# Editing a minibinder against a DUF892 protein

A lone tyrosine stands among lysines and arginines at a helical site on the target, a DUF892-containing protein from Flavobacteriaceae. The binder is a helical minibinder of 93 residues.

Target sequence: MKNLTELLEHEIKDLYSAEKQLLEALPEMIKAATNEKLKKGFTKHLKETERHLERIQEVCKEMDINPGSTKCNAMAGLIEECQGLLNEKSNDAVMDAGLIACARRVEHYEIAGYDTAYRYAKALKLKSVRKLLKKTLKEEKKTEKKLKKLAKKKIIKKAKA

Starting binder: EDLYDLVLDLVYGPPDEAEAIAKEFKKAAKKASKEEIEELFKDVLKEAAEEIADEGDDAEEEKAQFRKKLKALKKETPDLPEEYYEEIEKVLQ

Backbone model:
């Protein structure tokens, strides 16, 4: 890559792939979750992820990016680990704790990716792109904090018993 | 909707939703303990202000949006100690 613009384009293509993969994985996570707040949180995040994909597609249009040729290997790996958890026989509380662990790793990856892309867009003075990326970044931070609190407050305690 | 979720929606949501969220916070706060409310100001709102203060180039725009959110919240919570808001404003200076 020759410049910051090409690095930003690389990050945008990666985020597009990550969002598509997460959108496909969330229904199975919703089905597996047993804690009602966790199930509702994943269901809400599925809808948010649909909007995140729409936003990254808008970014691609503004930057004249063709995103469909890139695969985010990091997200594929995180989802594969989560699918491994789903295939194990676990009691409900242990399954919920494991699902939160997987989901939090996904959210931290997306937070790092969106924060990075946001800061590149700021440096390049791409105002509309920067604002779209920031909106998703805030939503990912919110989701991560809700998952963290849910794990701490109830789910780990049940899994320990 | 519980008080923690409302504060997260306030912090991470757009500023034009702040007035509606503040009204819901007012309703939910009537059922909350003093300790729960104080924790939200110290651990969620103050930490959000600290993140905003570290934004670099966008810090002033983000501070303005956050002050609008705090103003909406303060308008709906006149009975809360002024110190809760003052500690956050110190971070935003």
């Amino acid at each position: 890559m020759k410049n910051l613009t090409e690095l930003l384009e690389h990050e945008i293509k990666d985020l597009y792939s990550a969002e598509k993969q997460l959108l496909e994985a969330l229904p199975e996570m919703i089905k597996a979750a047993t804690n009602e707040k966790l199930k509702k949180g994943f269901t809400k995040h599925l809808k948010e992820t649909e909007r995140h994909l729409e936003r990254i597609q808008e970014v691609c249009k503004e930057m004249d990016i063709n995103p469909g040729s890139t695969k985010c290997n990091a997200m594929a790996g995180l989802i594969e680990e989560c699918q491994g958890l789903l295939n194990e026989k676990s009691n409900d509380a242990v399954m919920d704790a494991g699902l939160i662990a997987c989901a939090r790793r996904v959210e931290h990856y997306e937070i790092a990716g969106y924060d990075t892309a946001y800061r590149y867009a700021k440096a390049l003075k791409l105002k509309s792109v920067r604002k779209l990326l920031k909106k998703t970044l805030k939503e990912e931070k919110k989701t991560e904090k809700k998952l963290k609190k849910l794990a701490k407050k109830k789910i780990i305690k049940k899994a320990k018993a | 909707e519980d008080l923690y979720d409302l504060v997260l929606d306030l912090v991470y949501g757009p500023p034009d939703e702040a007035e509606a969220i503040a009204k819901e916070f007012k309703k939910a706060a009537k059922k909350a303990s003093k300790e729960e409310i104080e924790e939200l100001f110290k651990d969620v709102l103050k930490e959000a202000a600290e993140e905003i203060a570290d934004e670099g180039d966008d810090a002033e725009e983000e501070k303005a949006q956050f002050r609008k959110k705090l103003k909406a919240l303060k308008k709906e919570t006149p009975d809360l100690p002024e110190e809760y808001y003052e500690e956050i404003e110190k971070v935003l200076q």

Every structure and outcome here, however plausible, is computed rather than measured. Each variant is compared with the baseline, the best design so far.

1. Tyr4Gln with Glu55Tyr is assessed for binding, and the prediction is neutral. Binder position 4, on helix 1, still rests against target Lys149. On helix 3, position 55 trades salt bridges to target Arg119 and Lys134 for packing against Tyr118 and Lys134. New bridges from binder Glu47 and Glu51 to target Lys145 may compensate. Neither edit is kept.

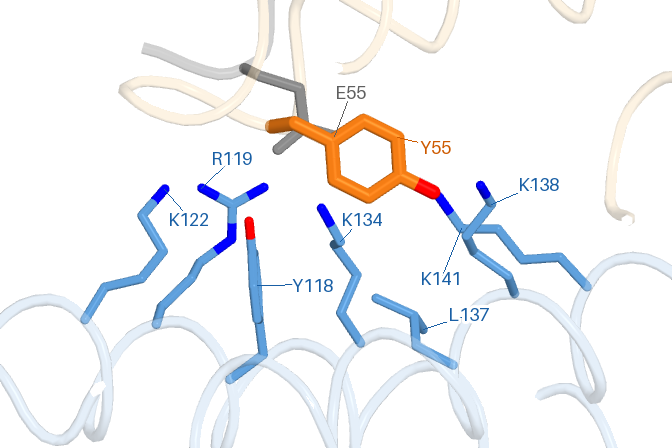
Glu55Tyr, old side chain gray and new orange, with target residues including Tyr118, Arg119 and Lys134 in blue. Throughout, dashed lines are the polar contacts of just the one model drawn; some don't hold up in repeat predictions, and the text doesn't count them.

2. With Asp2Trp and Leu8Asp in place, the binder is expected to bind far worse. Its loop residue Asp2 only grazes target Lys37, whereas Leu8 lies against Lys145 and Lys146. The variant has no reliable placement. Lysine has a greasy stem beneath its charged tip, so losing leucine's packing may matter, though the edits are not separated.

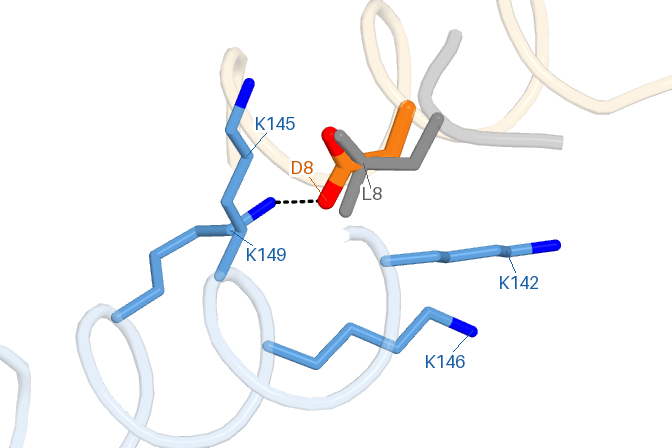
Leu8Asp beside target Lys142, Lys145, Lys146 and Lys149.

3. For Tyr12Asp with Asp58Trp, predicted binding drops sharply. In the baseline, Tyr12 nestles among target Lys138, Lys141, Lys142 and Lys145, while the binder's loop residue Asp58 hydrogen-bonds to target Tyr118 and pairs with Lys122 and Arg130. No dependable complex emerges, plausibly because both a broad ring and a well-placed charge are gone.

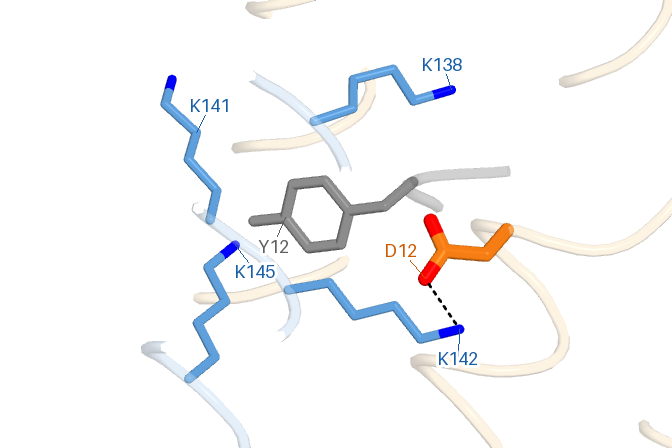
Tyr12Asp among target Lys138, Lys141, Lys142 and Lys145.

4. Leu8Ile, Glu47Asn and Glu51Leu together bring a computed gain in complex formation. Ile8 keeps leucine's partners and adds target Lys142. On helix 3, position 47, previously without a steady partner, hydrogen-bonds to target Lys145, and position 51 goes from brushing Lys141 to packing against Lys138. Binder Glu50 and Asp54 gain bridges to target Lys145 and Lys141, while Asp9 loses its bridge to Lys142. Better coverage of lysine stems may help, but no edit earns the credit alone. All three enter the baseline.

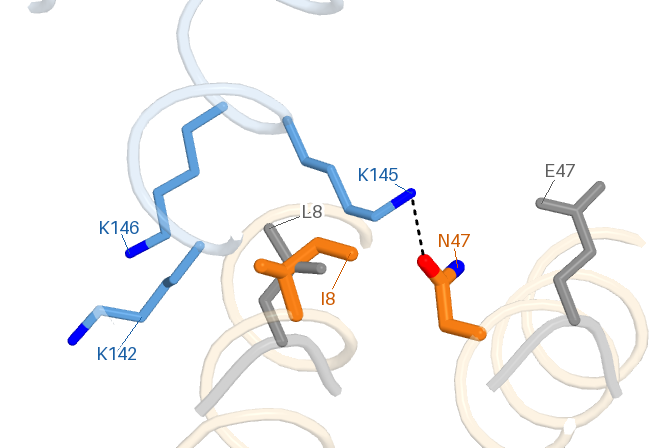
Leu8Ile and Glu47Asn with target Lys142, Lys145 and Lys146.

5. Tyr4Gln plus Asp9Asn is predicted to be unfavorable. Gln4 still touches target Lys149, but on the same helix, position 9 exchanges its salt bridge to target Lys146 for a hydrogen bond. Binder Asp2 also loses a bridge to target Lys37, so weaker charge pairing may contribute.

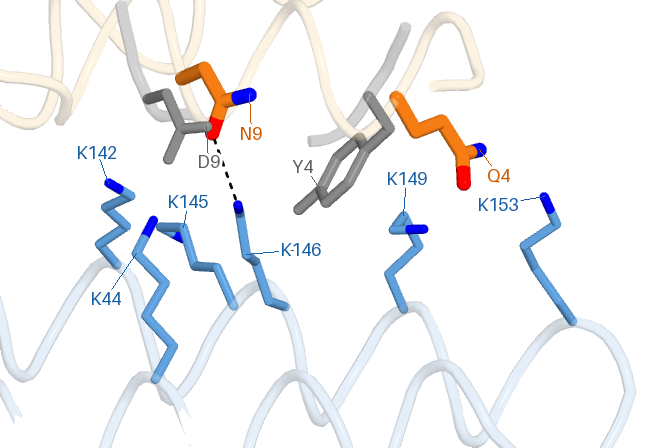
Asp9Asn and Tyr4Gln near target Lys44, Lys146 and Lys149.

6. The Tyr4Gln and Gln65Glu variant is modelled to associate less readily than the baseline. Position 4 stays against target Lys149, and position 65, on helix 4, turns a hydrogen bond with Lys138 into a salt bridge. However, binder Asp2 and Asp54 lose their bridges to target Lys37 and Lys141, which may outweigh the added pairing.

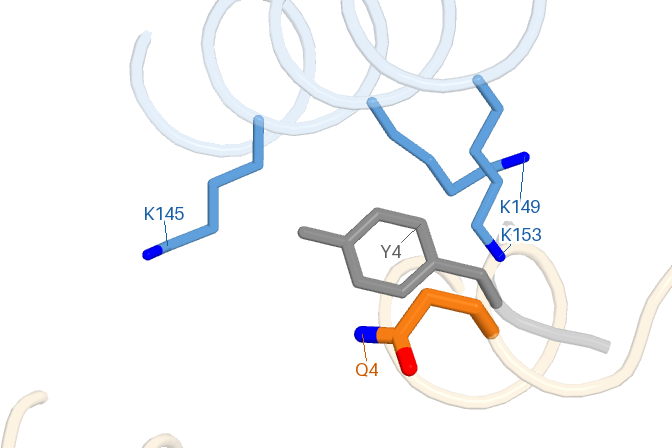
Tyr4Gln near target Lys145, Lys149 and Lys153.

7. Glu55Ser with Lys74Gln is evaluated, and the computed call is unfavorable. Glu55 hydrogen-bonds to target Tyr118, makes a backbone hydrogen bond with Lys122 and bridges to Lys134. Serine manages only a hydrogen bond to Lys134. Binder position 74 has no steady contact either way, making the lost reach at 55 the likelier cause.

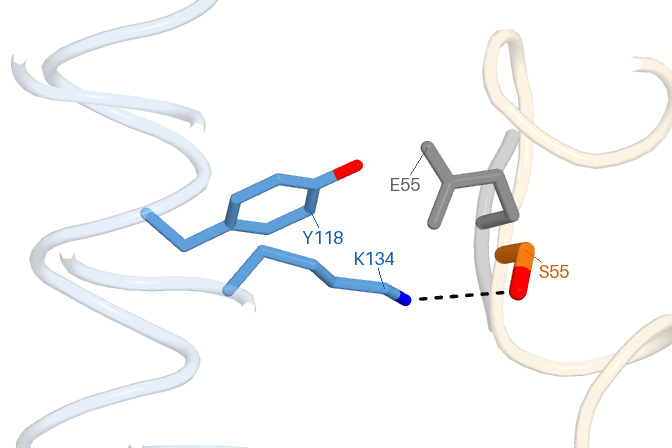
Glu55Ser with target Tyr118 and Lys134.

8. Carrying Glu55Asp, Asp58Thr and Glu62Ala, the binder is expected to bind much more weakly. The original acids pair with target Lys134, with Lys122 and Arg130, and with Lys138, respectively. The variant cannot be placed with confidence; shortening one acid and removing two probably undoes this charged patch.

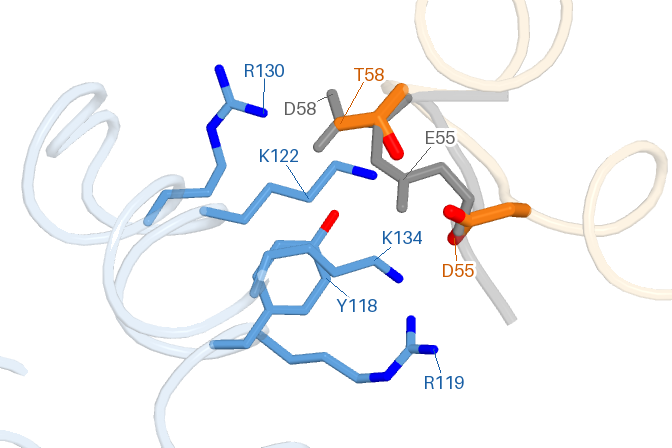
Glu55Asp and Asp58Thr, laid onto the baseline's pose, near target Tyr118, Lys122, Arg130 and Lys134.

9. With Asp9Asn, Leu40Thr and Gln65Glu, predicted binding stays put. Position 9 goes from a salt bridge to a hydrogen bond with target Lys146, position 65 does the reverse with Lys138, and position 40 remains without a steady contact. The two exchanges may cancel. The baseline is unchanged.

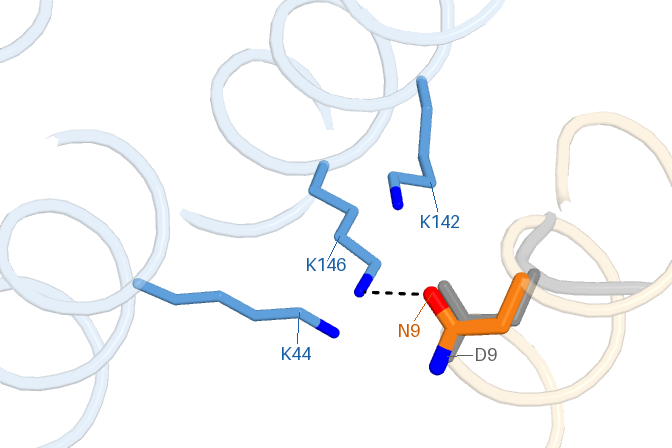
Asp9Asn with target Lys44, Lys142 and Lys146.

10. The modelled consequence of Leu10Ile with Ile52Val is a large loss. Neither position, on helices 1 and 3, steadily touches the target before or after, and the contacts do not explain the result. Disturbed packing within the binder is one possibility.

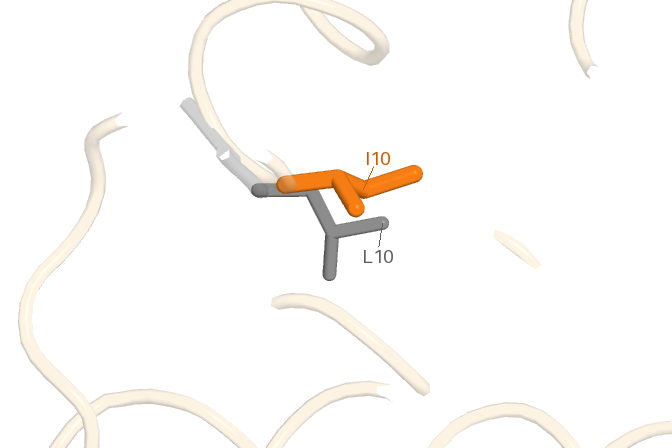
Leu10Ile, with no target residue close enough to draw.

11. Asp9Asn plus Ala48Val is computed to be unfavorable. The bridge to target Lys146 again becomes a hydrogen bond, and binder Gln65 loses its hydrogen bond to target Lys138. Position 48 has no steady target contact in either form, though valine generally suits a helix less well than alanine.

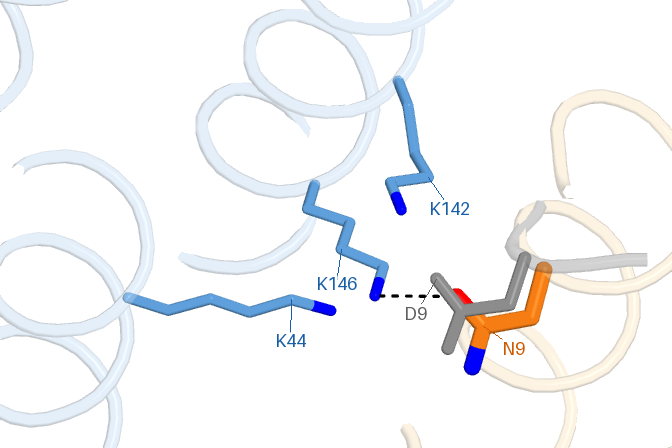
Asp9Asn beside target Lys44, Lys142 and Lys146.

12. The Asp9Asn and Ile37Leu variant is predicted to associate less readily than the baseline. Asn9 again offers target Lys146 only a hydrogen bond, and binder Glu55 loses its bond to target Tyr118. Either could contribute, as could an indirect effect of position 37, which never steadily touches the target.

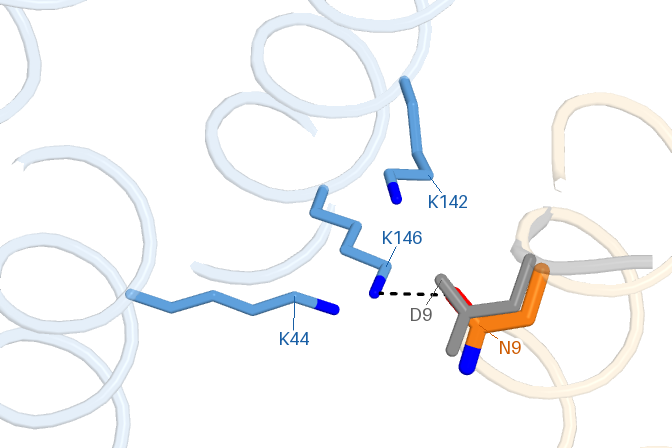
Asp9Asn near target Lys44, Lys142 and Lys146.

13. Asn47Glu with Leu51Lys is assessed, and the prediction is strongly unfavorable. Glu47 replaces a hydrogen bond to target Lys145 with packing and a salt bridge. Position 51 still lies against target Lys138 but now sets a positive charge beside it, and binder Glu55 loses its hydrogen bonds to target Tyr118 and Lys122. Repulsion and these losses plausibly overwhelm the new pairing.

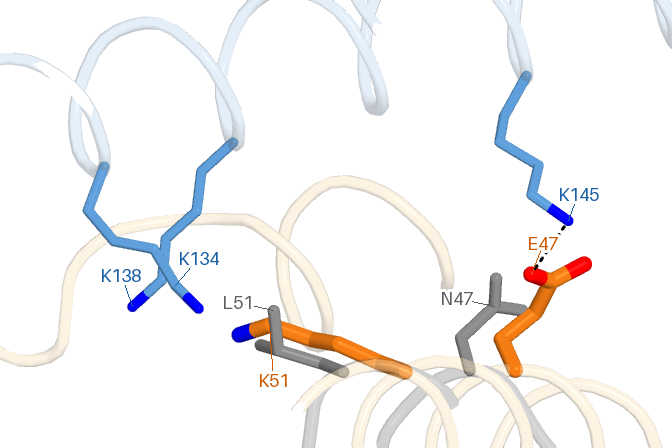
Leu51Lys and Asn47Glu with target Lys134, Lys138 and Lys145.

14. With Asp2Leu, Tyr4Glu and Glu55Ile in place, the binder is expected to bind far worse. Leu2 gives up the bridge to target Lys37, and Ile55 retains only packing against Lys134. Glu4 stays on target Lys149 and adds a bridge to Lys153, but binder Glu50 loses its bridge to Lys145. The polar losses probably dominate.

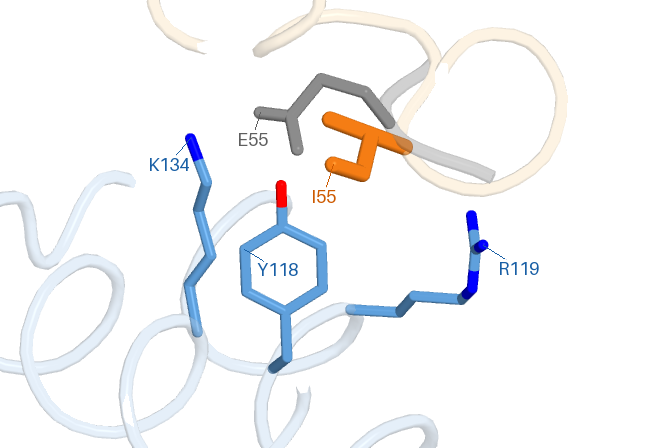
Glu55Ile with target Tyr118, Arg119 and Lys134.

15. For Asp16Glu with Glu87Lys, predicted binding goes up. Neither position, on helices 2 and 5, has a steady target contact before or after, so the interface offers no explanation. Glutamate favors helices more than aspartate does and might steady the fold, but its effect is not isolated. Both edits join the baseline.

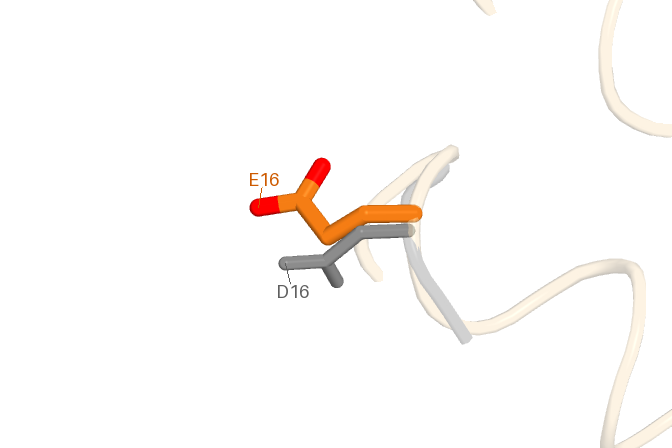
Asp16Glu, with no target residue near enough to draw.

16. Tyr12Ser, Glu55Tyr and Gly56Arg bring a large computed loss in complex formation, with no trustworthy bound arrangement. Serine removes the ring lying among target Lys138, Lys141, Lys142 and Lys145, tyrosine removes the acid paired with Lys134, and arginine adds positive charge where a loop glycine skims target Lys122. Glu55Tyr is tolerated in variant 1, on an earlier baseline, so suspicion falls more on the other two.

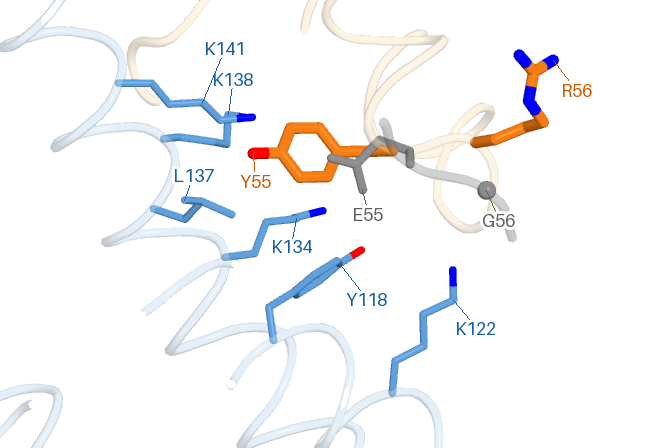
Glu55Tyr and Gly56Arg near target Tyr118, Lys122 and Lys134.

The best design is variant 15, which carries Leu8Ile, Asp16Glu, Glu47Asn, Glu51Leu and Glu87Lys. It is predicted to bind far better than the starting binder, with a confidently modelled interface.

Final binder: EDLYDLVIDLVYGPPEEAEAIAKEFKKAAKKASKEEIEELFKDVLKNAAELIADEGDDAEEEKAQFRKKLKALKKETPDLPEEYYEKIEKVLQ

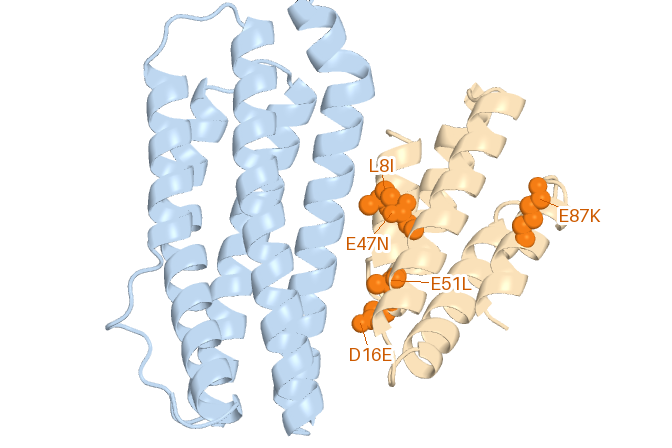
The final complex, target pale blue and binder pale orange, with side chains that differ from the start as orange spheres.

The predictions favor a binder that covers this target's lysine stems and pairs acids with its positive charges. For packing, they favor an aromatic ring at binder position 12 and aliphatic side chains at 8 and 51, along the target stretch from Lys138 to Lys146, with binder Tyr4 against Lys149. Binder Asn47 and Glu50 provide polar partners for target Lys145.

Around that patch, they favor acids at binder positions 2, 5 and 9, facing target Lys37, Lys44 and Lys146, and at 54, 55, 58 and 62, facing Arg130, Lys134, Lys138 and Lys141. Binder Glu55 and Asp58 also hydrogen-bond to target Tyr118. Tyrosine at 55 is tolerated in one combination, whereas every variant with a shorter side chain there fares worse.

The predictions disfavor small polar replacements at 8 or 12, removing several acids at once, and positive charges at 51 or 56, although each lesson rests on combined edits. An extra salt bridge does not guarantee a predicted gain, and even conservative edits without target contacts can carry a large predicted cost.